User: The target is bacterial holo-[acyl-carrier-protein] synthase.

Target sequence: MILGIGVDLVDMRRIEYLLDKFGDRFIQKIFTPEEQTYAAQSPHPLRAYANRFAAKEAAAKALGTGIRQGIGWQDIEVFRTSSGAPNLYFHRKAYEKLVSHVPVGYTGVLHVSFSDEPPYSTAFVVISAVPLGQILP

Starting binder sequence: SSEEQKRKYLEELIALLERMIKIFKGMLGELGKRGEITPEQAERQLQKLKEFAERIIEIFKNQ

In silico complex, binder last:
């Protein structure tokens, strides 16, 4: 069953402005340490930050809350699987919100996609619940 | 029946994905009105969303 959907489009120049103006304060407010490590090692740090910013917004929309109501930016964490595919962790209040929608005997499954064509970065998120005995690929 | 329930869920999924595409088209349209995105850029972004939607539908069909 589908629990929610979200889409967000981010202007990388907005992210660049915030990085230029606020530096580490912006980075440390929005991104987890793991996300910061990934972006710092990326050949395109601005794209890495913008993609993650868009994904956090899209995921929060898919949860039905936005980045509000006790859900902060670092409660939604972007990572890559061993195959390189993007995915999300929900922490603290974001995790609690997800679990509140998942029926007993089910688990939440996230589908995430990025698209970055400068100066724009876009994220798409779908949240579904599947029976624990049937994990979708 | 189980097969009817899967069909109903698939229809709900398609409707939600169509709404997401419509919202994104609106976002691209606003950028276009401000001259911030070209028609070619907008079409490429929209196609990527459509490809994502198709992948989600295929995953759901295969359970």
């Amino acid at each position: 069953m589908i629990l929610g959907i979200g889409v967000d489009l981010v202007d990388m120049r907005r992210i660049e402005y915030l990085l230029d103006k606020f530096g580490d304060r912006f980075i440390q407010k929005i991104f987890t340490p793991e996300e910061q490590t990934y972006a710092a090692q990326s050949p395109h740090p601005l794209r890495a930050y913008a993609n993650r910013f868009a994904a956090k917004e899209a995921a929060a929309k898919a949860l039905g809350t936005g980045i509000r109501q006790g859900i902060g930016w670092q409660d939604i964490e972007v990572f890559r699987t061993s195959s390189g595919a993007p995915n999300l962790y929900f922490h603290r209040k974001a995790y609690e919100k997800l679990v509140s929608h998942v029926p007993v005997g089910y688990t939440g499954v996230l589908h995430v996609s990025f698209s970055d064509e400068p100066p724009y970065s876009t994220a798409f998120v779908v949240i579904s619940a599947v029976p624990l005995g049937q994990i979708l690929p | 029946s189980s097969e009817e329930q899967k069909r109903k869920y698939l229809e709900e999924l398609i409707a939600l994905l169509e709404r997401m595409i419509k919202i994104f088209k609106g976002m691209l349209g606003e950028l276009g009105k401000r001259g911030e995105i070209t028609p070619e850029q907008a079409e490429r972004q929209l196609q990527k969303l459509k490809e994502f939607a198709e992948r989600i539908i295929e995953i759901f069909k295969n359970q």

Expert: Every structure and binding outcome discussed here is a computational prediction, not a measurement.

User: If we make E36F in the binder, do we lose predicted affinity?

Expert: Yes, predicted affinity falls, so the starting design remains the running best. E36, in the loop between the binder's helices, makes a backbone hydrogen bond to target Y120 and lies near the like-charged target D11. Phenylalanine removes that charge, yet the variant cannot be placed on the target with confidence. The loop may tolerate a bulky ring poorly.

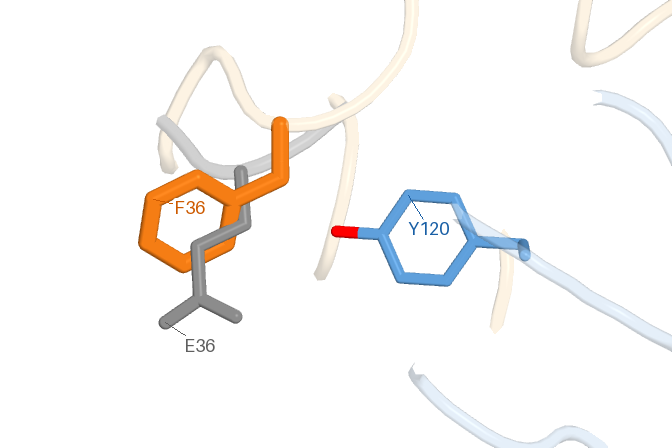
E36F beside target Y120, with the old side chain in gray, the new one in orange and target residues in blue. Throughout, dashed lines are the polar contacts of just the one model drawn; some don't hold up in repeat predictions, and the text doesn't count them.

User: Is F52R an upgrade?

Expert: No, a predicted downgrade. F52, on the binder's second helix, rests against target H111, V112, S113, F124 and V126. With arginine, no reliable binding arrangement emerges, probably because a charged group suits this largely nonpolar patch poorly.

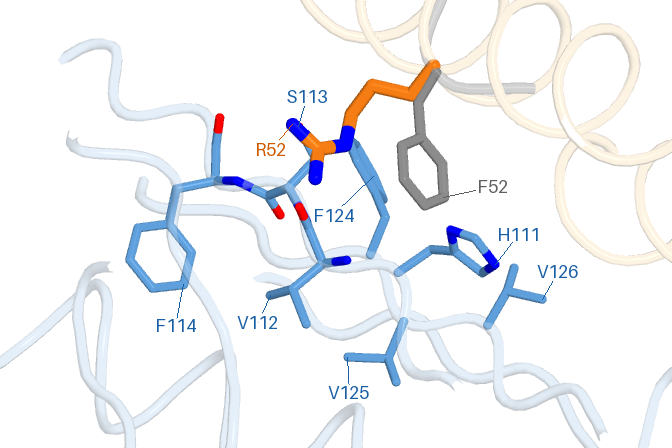
F52R overlaid on the earlier design's pose, with target residues including H111, F124 and V126.

User: Quick sanity check on R55M: gain, loss, or wash?

Expert: A predicted wash, so R55 stays. This second-helix arginine only grazes target S113, and methionine finds no lasting contact, so there seems to be little at stake.

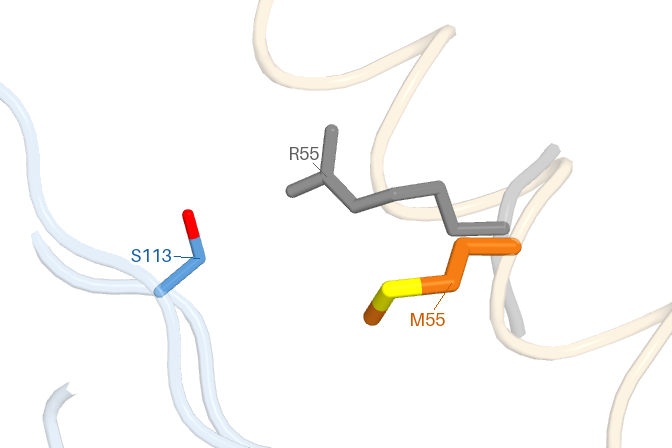
R55M near target S113.

User: Is the I56L variant predicted to be a stronger or weaker binder than the running best?

Expert: Much stronger in the predictions, and it becomes the running best. On the second helix, I56 touches target H111, while leucine reaches target V126 as well. Binder Y9 also picks up target M1. Moving the side chain's branch point outward probably improves the fit, and leucine generally suits a helix better.

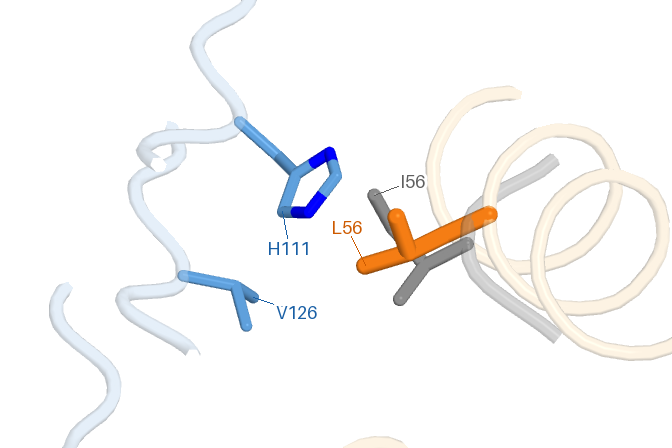
I56L with target H111 and V126.

User: Hypothetically, would I37V make this binder worse at binding the target or better?

Expert: Far worse, as modelled. I37 in the binder's loop leans on target Y120, and with valine the binder's placement becomes uncertain. Valine is only a carbon smaller, which suggests that this contact needs isoleucine's reach.

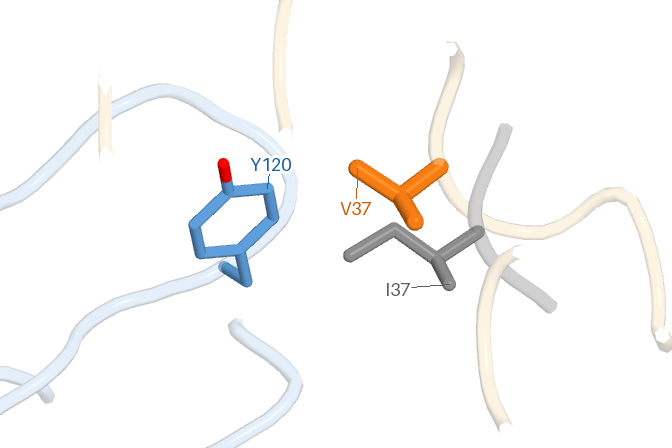
I37V beside target Y120.

User: Is L49D likely to make the binder stickier toward the target?

Expert: No, it is predicted to be far less sticky. L49, on the second helix, lies against target F124, whereas the aspartate variant has no dependable docked position. Burying a negative charge against an aromatic ring is probably costly, and aspartate may also weaken the helix.

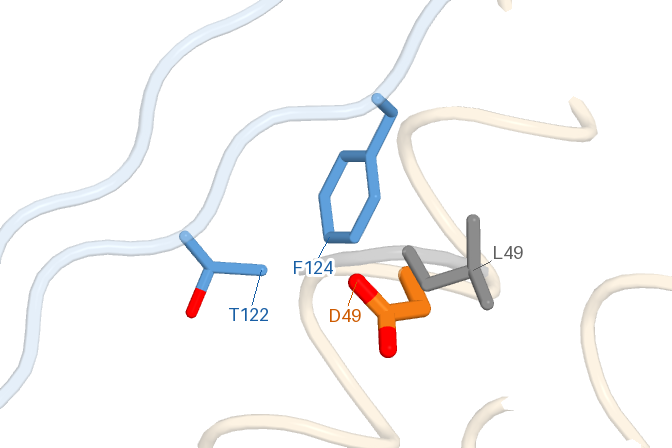
L49D overlaid on the earlier design's pose, with target T122 and F124.

User: If we make K48M, do we lose predicted affinity?

Expert: Yes, predicted affinity falls sharply. K48, on the second helix, lies along target S115 and F124, and methionine leaves the complex poorly defined. Methionine could plausibly pack in much the same way, so these contacts do not explain the loss.

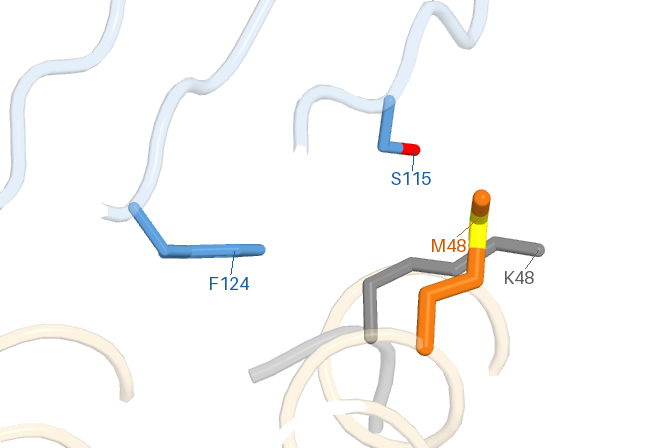
K48M with target S115 and F124.

User: Is Q45H an upgrade?

Expert: Yes, a predicted upgrade, and it joins I56L in the running best. Q45, on the second helix, hydrogen-bonds to target T122. Histidine instead bonds to target S115 and the backbone of target E117, while nestling against both and target Y120. Its ring seems to supply polar bonding and packing together.

Elsewhere, binder Q41 gains a hydrogen bond to the backbone of target P118, while binder M20 and F24 lose touch with target V7 and L9, respectively.

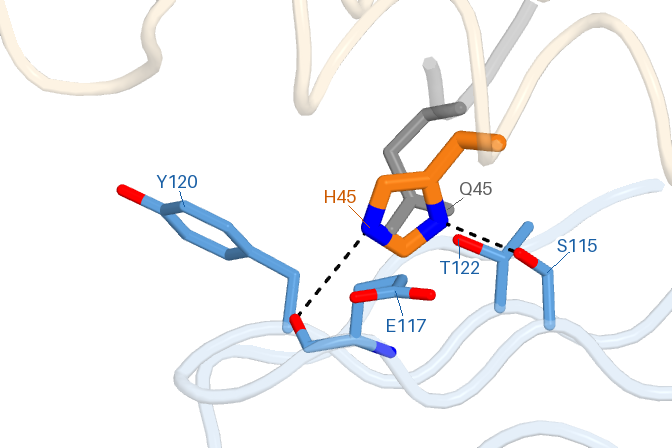
Q45H among target S115, E117, Y120 and T122.

User: Quick check on H45N: gain, loss, or wash?

Expert: A large predicted loss, so H45 stays. Asparagine keeps the hydrogen bond to target S115 and still touches target E117, but gives up the backbone bond and the packing against target S115 and Y120. Binder M20 and F24 regain their lost contacts, and binder R55 loses a hydrogen bond to target S113. Asparagine, shorter than glutamine and smaller than histidine, may simply underfill the site.

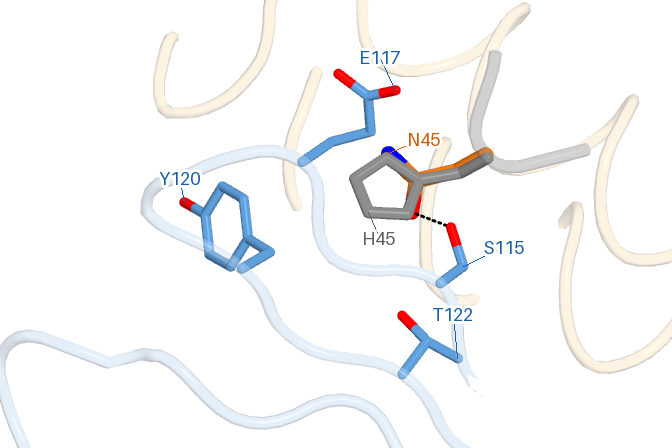
H45N among target S115, E117, Y120 and T122.

User: Should we expect L31P to bind more strongly or more weakly than the running best?

Expert: Far more weakly, by prediction. L31, on the binder's first helix, contacts target L9 and Y120, and with proline no convincing complex appears. Proline lacks both leucine's reach and a backbone amide hydrogen, so it probably disrupts the packing and the helix alike.

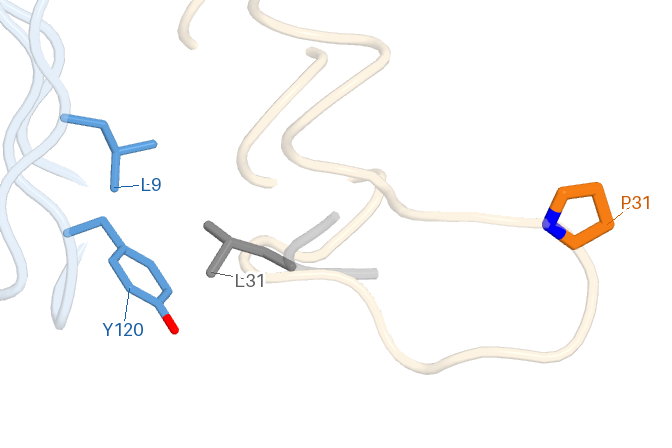
L31P overlaid on the earlier design's pose, with target L9 and Y120.

User: Hypothetically, would L16A make binding worse or better?

Expert: Better, as computed, and L16A is carried forward. On the first helix, L16 touches target I2 and I5, while alanine keeps only I2. Binder M20 gains contact with target F124, and binder Q41 loses its bond to target P118. A smaller side chain may let the helix settle more comfortably, though the contacts alone do not establish why it helps.

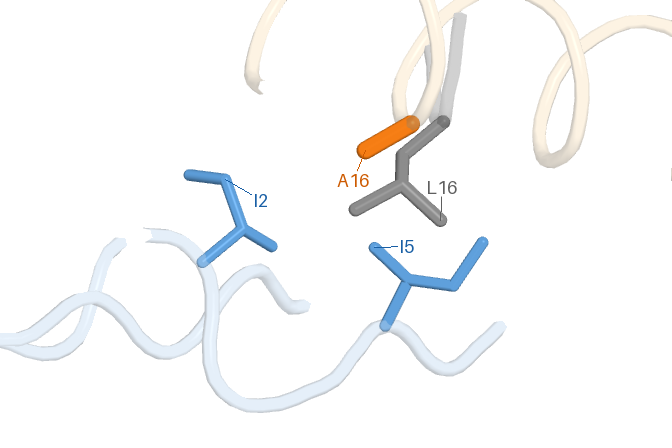
L16A with target I2 and I5.

User: Is R44A likely to make the binder stickier?

Expert: No, predicted binding is about unchanged, and the running best keeps R44. This second-helix arginine rests against target E117 and forms a salt bridge with it. Alanine keeps the touch without the bridge, and binder Q41 regains its bond to the backbone of target P118. Either the bridge adds little or that bond compensates.

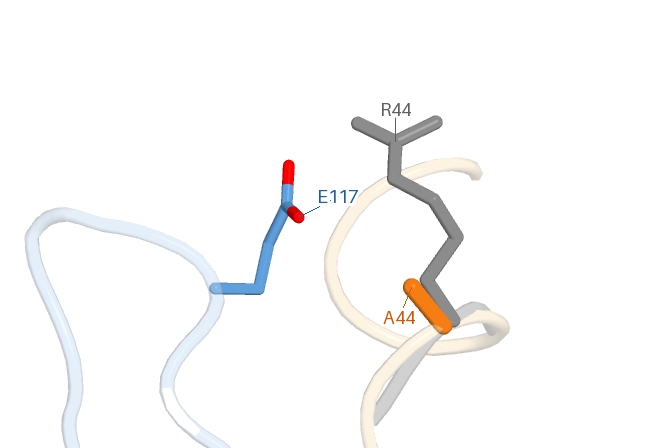
R44A beside target E117.

User: If we make Y9N/F24L, do we lose predicted affinity?

Expert: No, we gain predicted affinity, and both first-helix mutations enter the running best. Y9 sits against target M1, which asparagine scarcely reaches. Leucine at 24 keeps phenylalanine's contacts with target V7, T122 and F124 but lets go of target L9. Binder M27 now meets that L9, and binder M20 adds target V7 and V126. The nonpolar face may be repacking more snugly, but neither mutation can be credited alone.

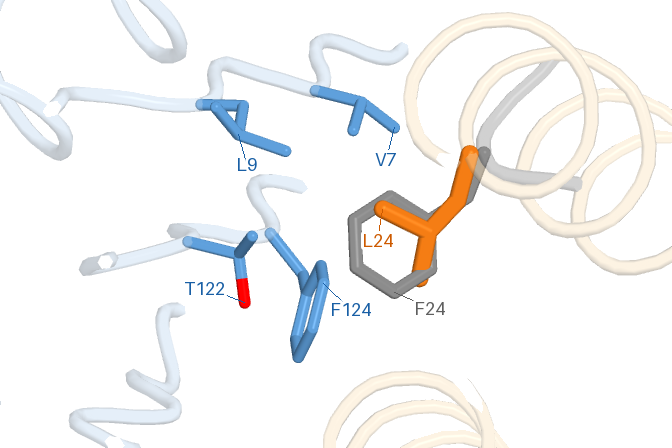
F24L with target V7, L9, T122 and F124.

User: Is L28N/F60D an upgrade?

Expert: No, a steep predicted downgrade. L28 on the first helix only brushes target L9, while F60 on the second rests on target I2. With both made polar, the binder has no well-defined place on the target. Lost nonpolar contact or a destabilized binder fold could be responsible, and the effects of the two mutations cannot be separated.

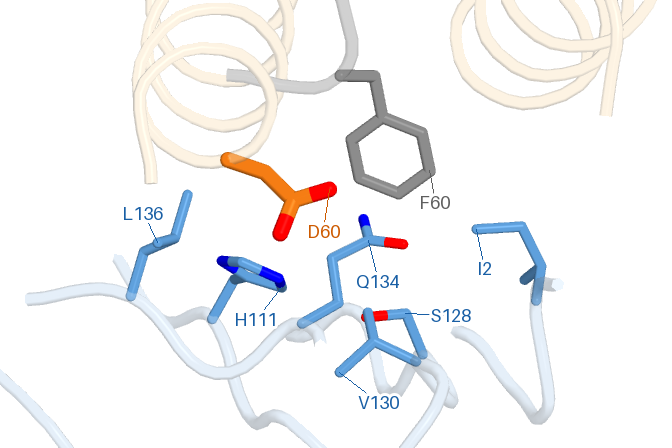
F60D overlaid on the earlier design's pose, with target residues including I2, H111 and L136.

User: Sanity check on R55Q: gain, loss, or wash?

Expert: A wash in the predictions, so R55 is retained. In the running best it hydrogen-bonds to target S113, whereas glutamine makes no persistent contact. Together with R55M, this suggests that the position contributes little.

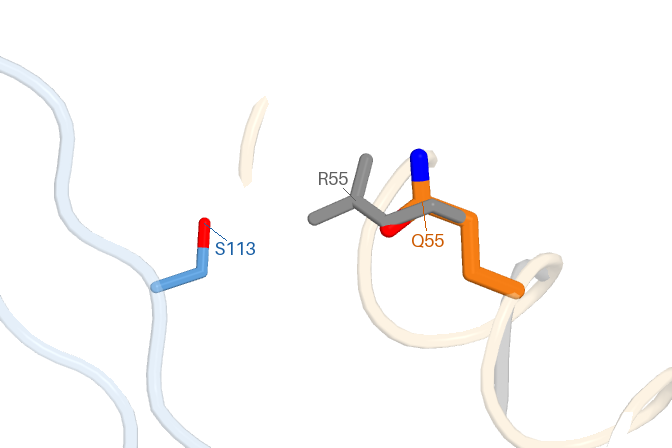
R55Q near target S113.

User: Is K48Y predicted to be a stronger or weaker binder than the running best?

Expert: Neither, it is modelled about on par, and K48 stays. Lysine here touches target S115. Tyrosine keeps that contact and adds packing and a hydrogen bond with target E117, for no clear benefit. Since methionine fares badly, a polar tip may matter, although K48M belongs to an earlier background.

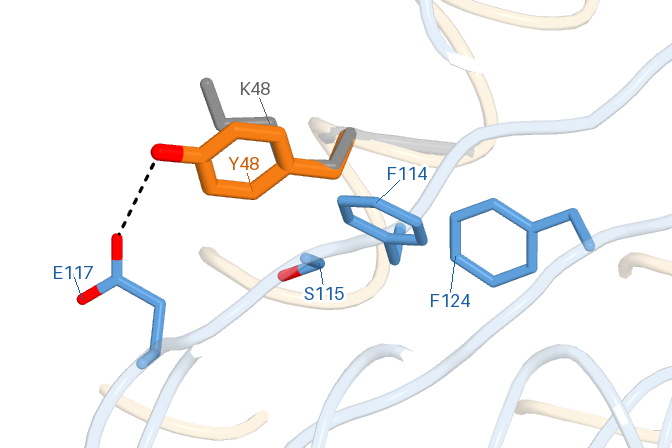
K48Y with target F114, S115, E117 and F124.

User: Which design is best overall, and what does this target want from a binder?

Expert: The best is Y9N/L16A/F24L/Q45H/I56L, predicted to bind far better than the starting design, with a confidently modelled interface.

Its sequence: SSEEQKRKNLEELIAALERMIKILKGMLGELGKRGEITPEQAERHLQKLKEFAERLIEIFKNQ

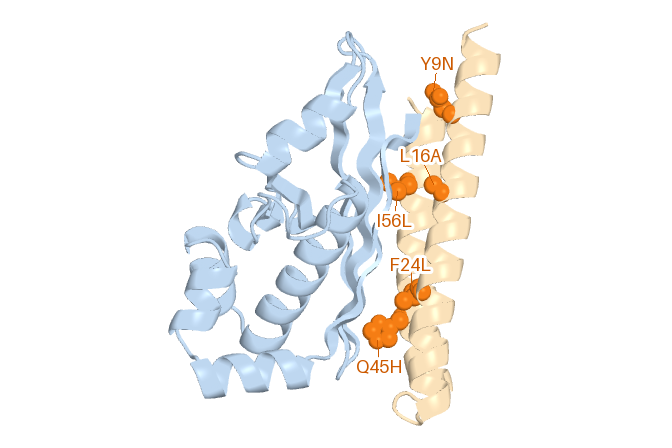
The whole final complex, with the target in pale blue, the binder in pale orange and side chains that differ from the start as orange spheres.

The predictions favor a broad nonpolar face spanning both binder helices. On the first, M20, L24, M27 and L31 cover a surface that includes target I5, V7, L9, Y120 and F124. On the second, L49, aromatic F52 and L56 cover target H111, F124 and V126. Fit appears to count for more than bulk: leucine is much preferred to isoleucine at binder position 56, alanine is preferred to leucine at 16, and loop position 37 does far better with isoleucine than valine.

Near target S115 and E117, the predictions favor histidine at binder position 45, where it both packs and hydrogen-bonds, and accept lysine or tyrosine at 48. The salt bridge from binder R44 and the hydrogen bond from binder R55 each appear dispensable.

The binder changes they disfavor are charges at 49 or 52, the paired polar replacements at 28 and 60, proline at 31, phenylalanine at 36, methionine at 48, and shorter side chains at 37 or 45.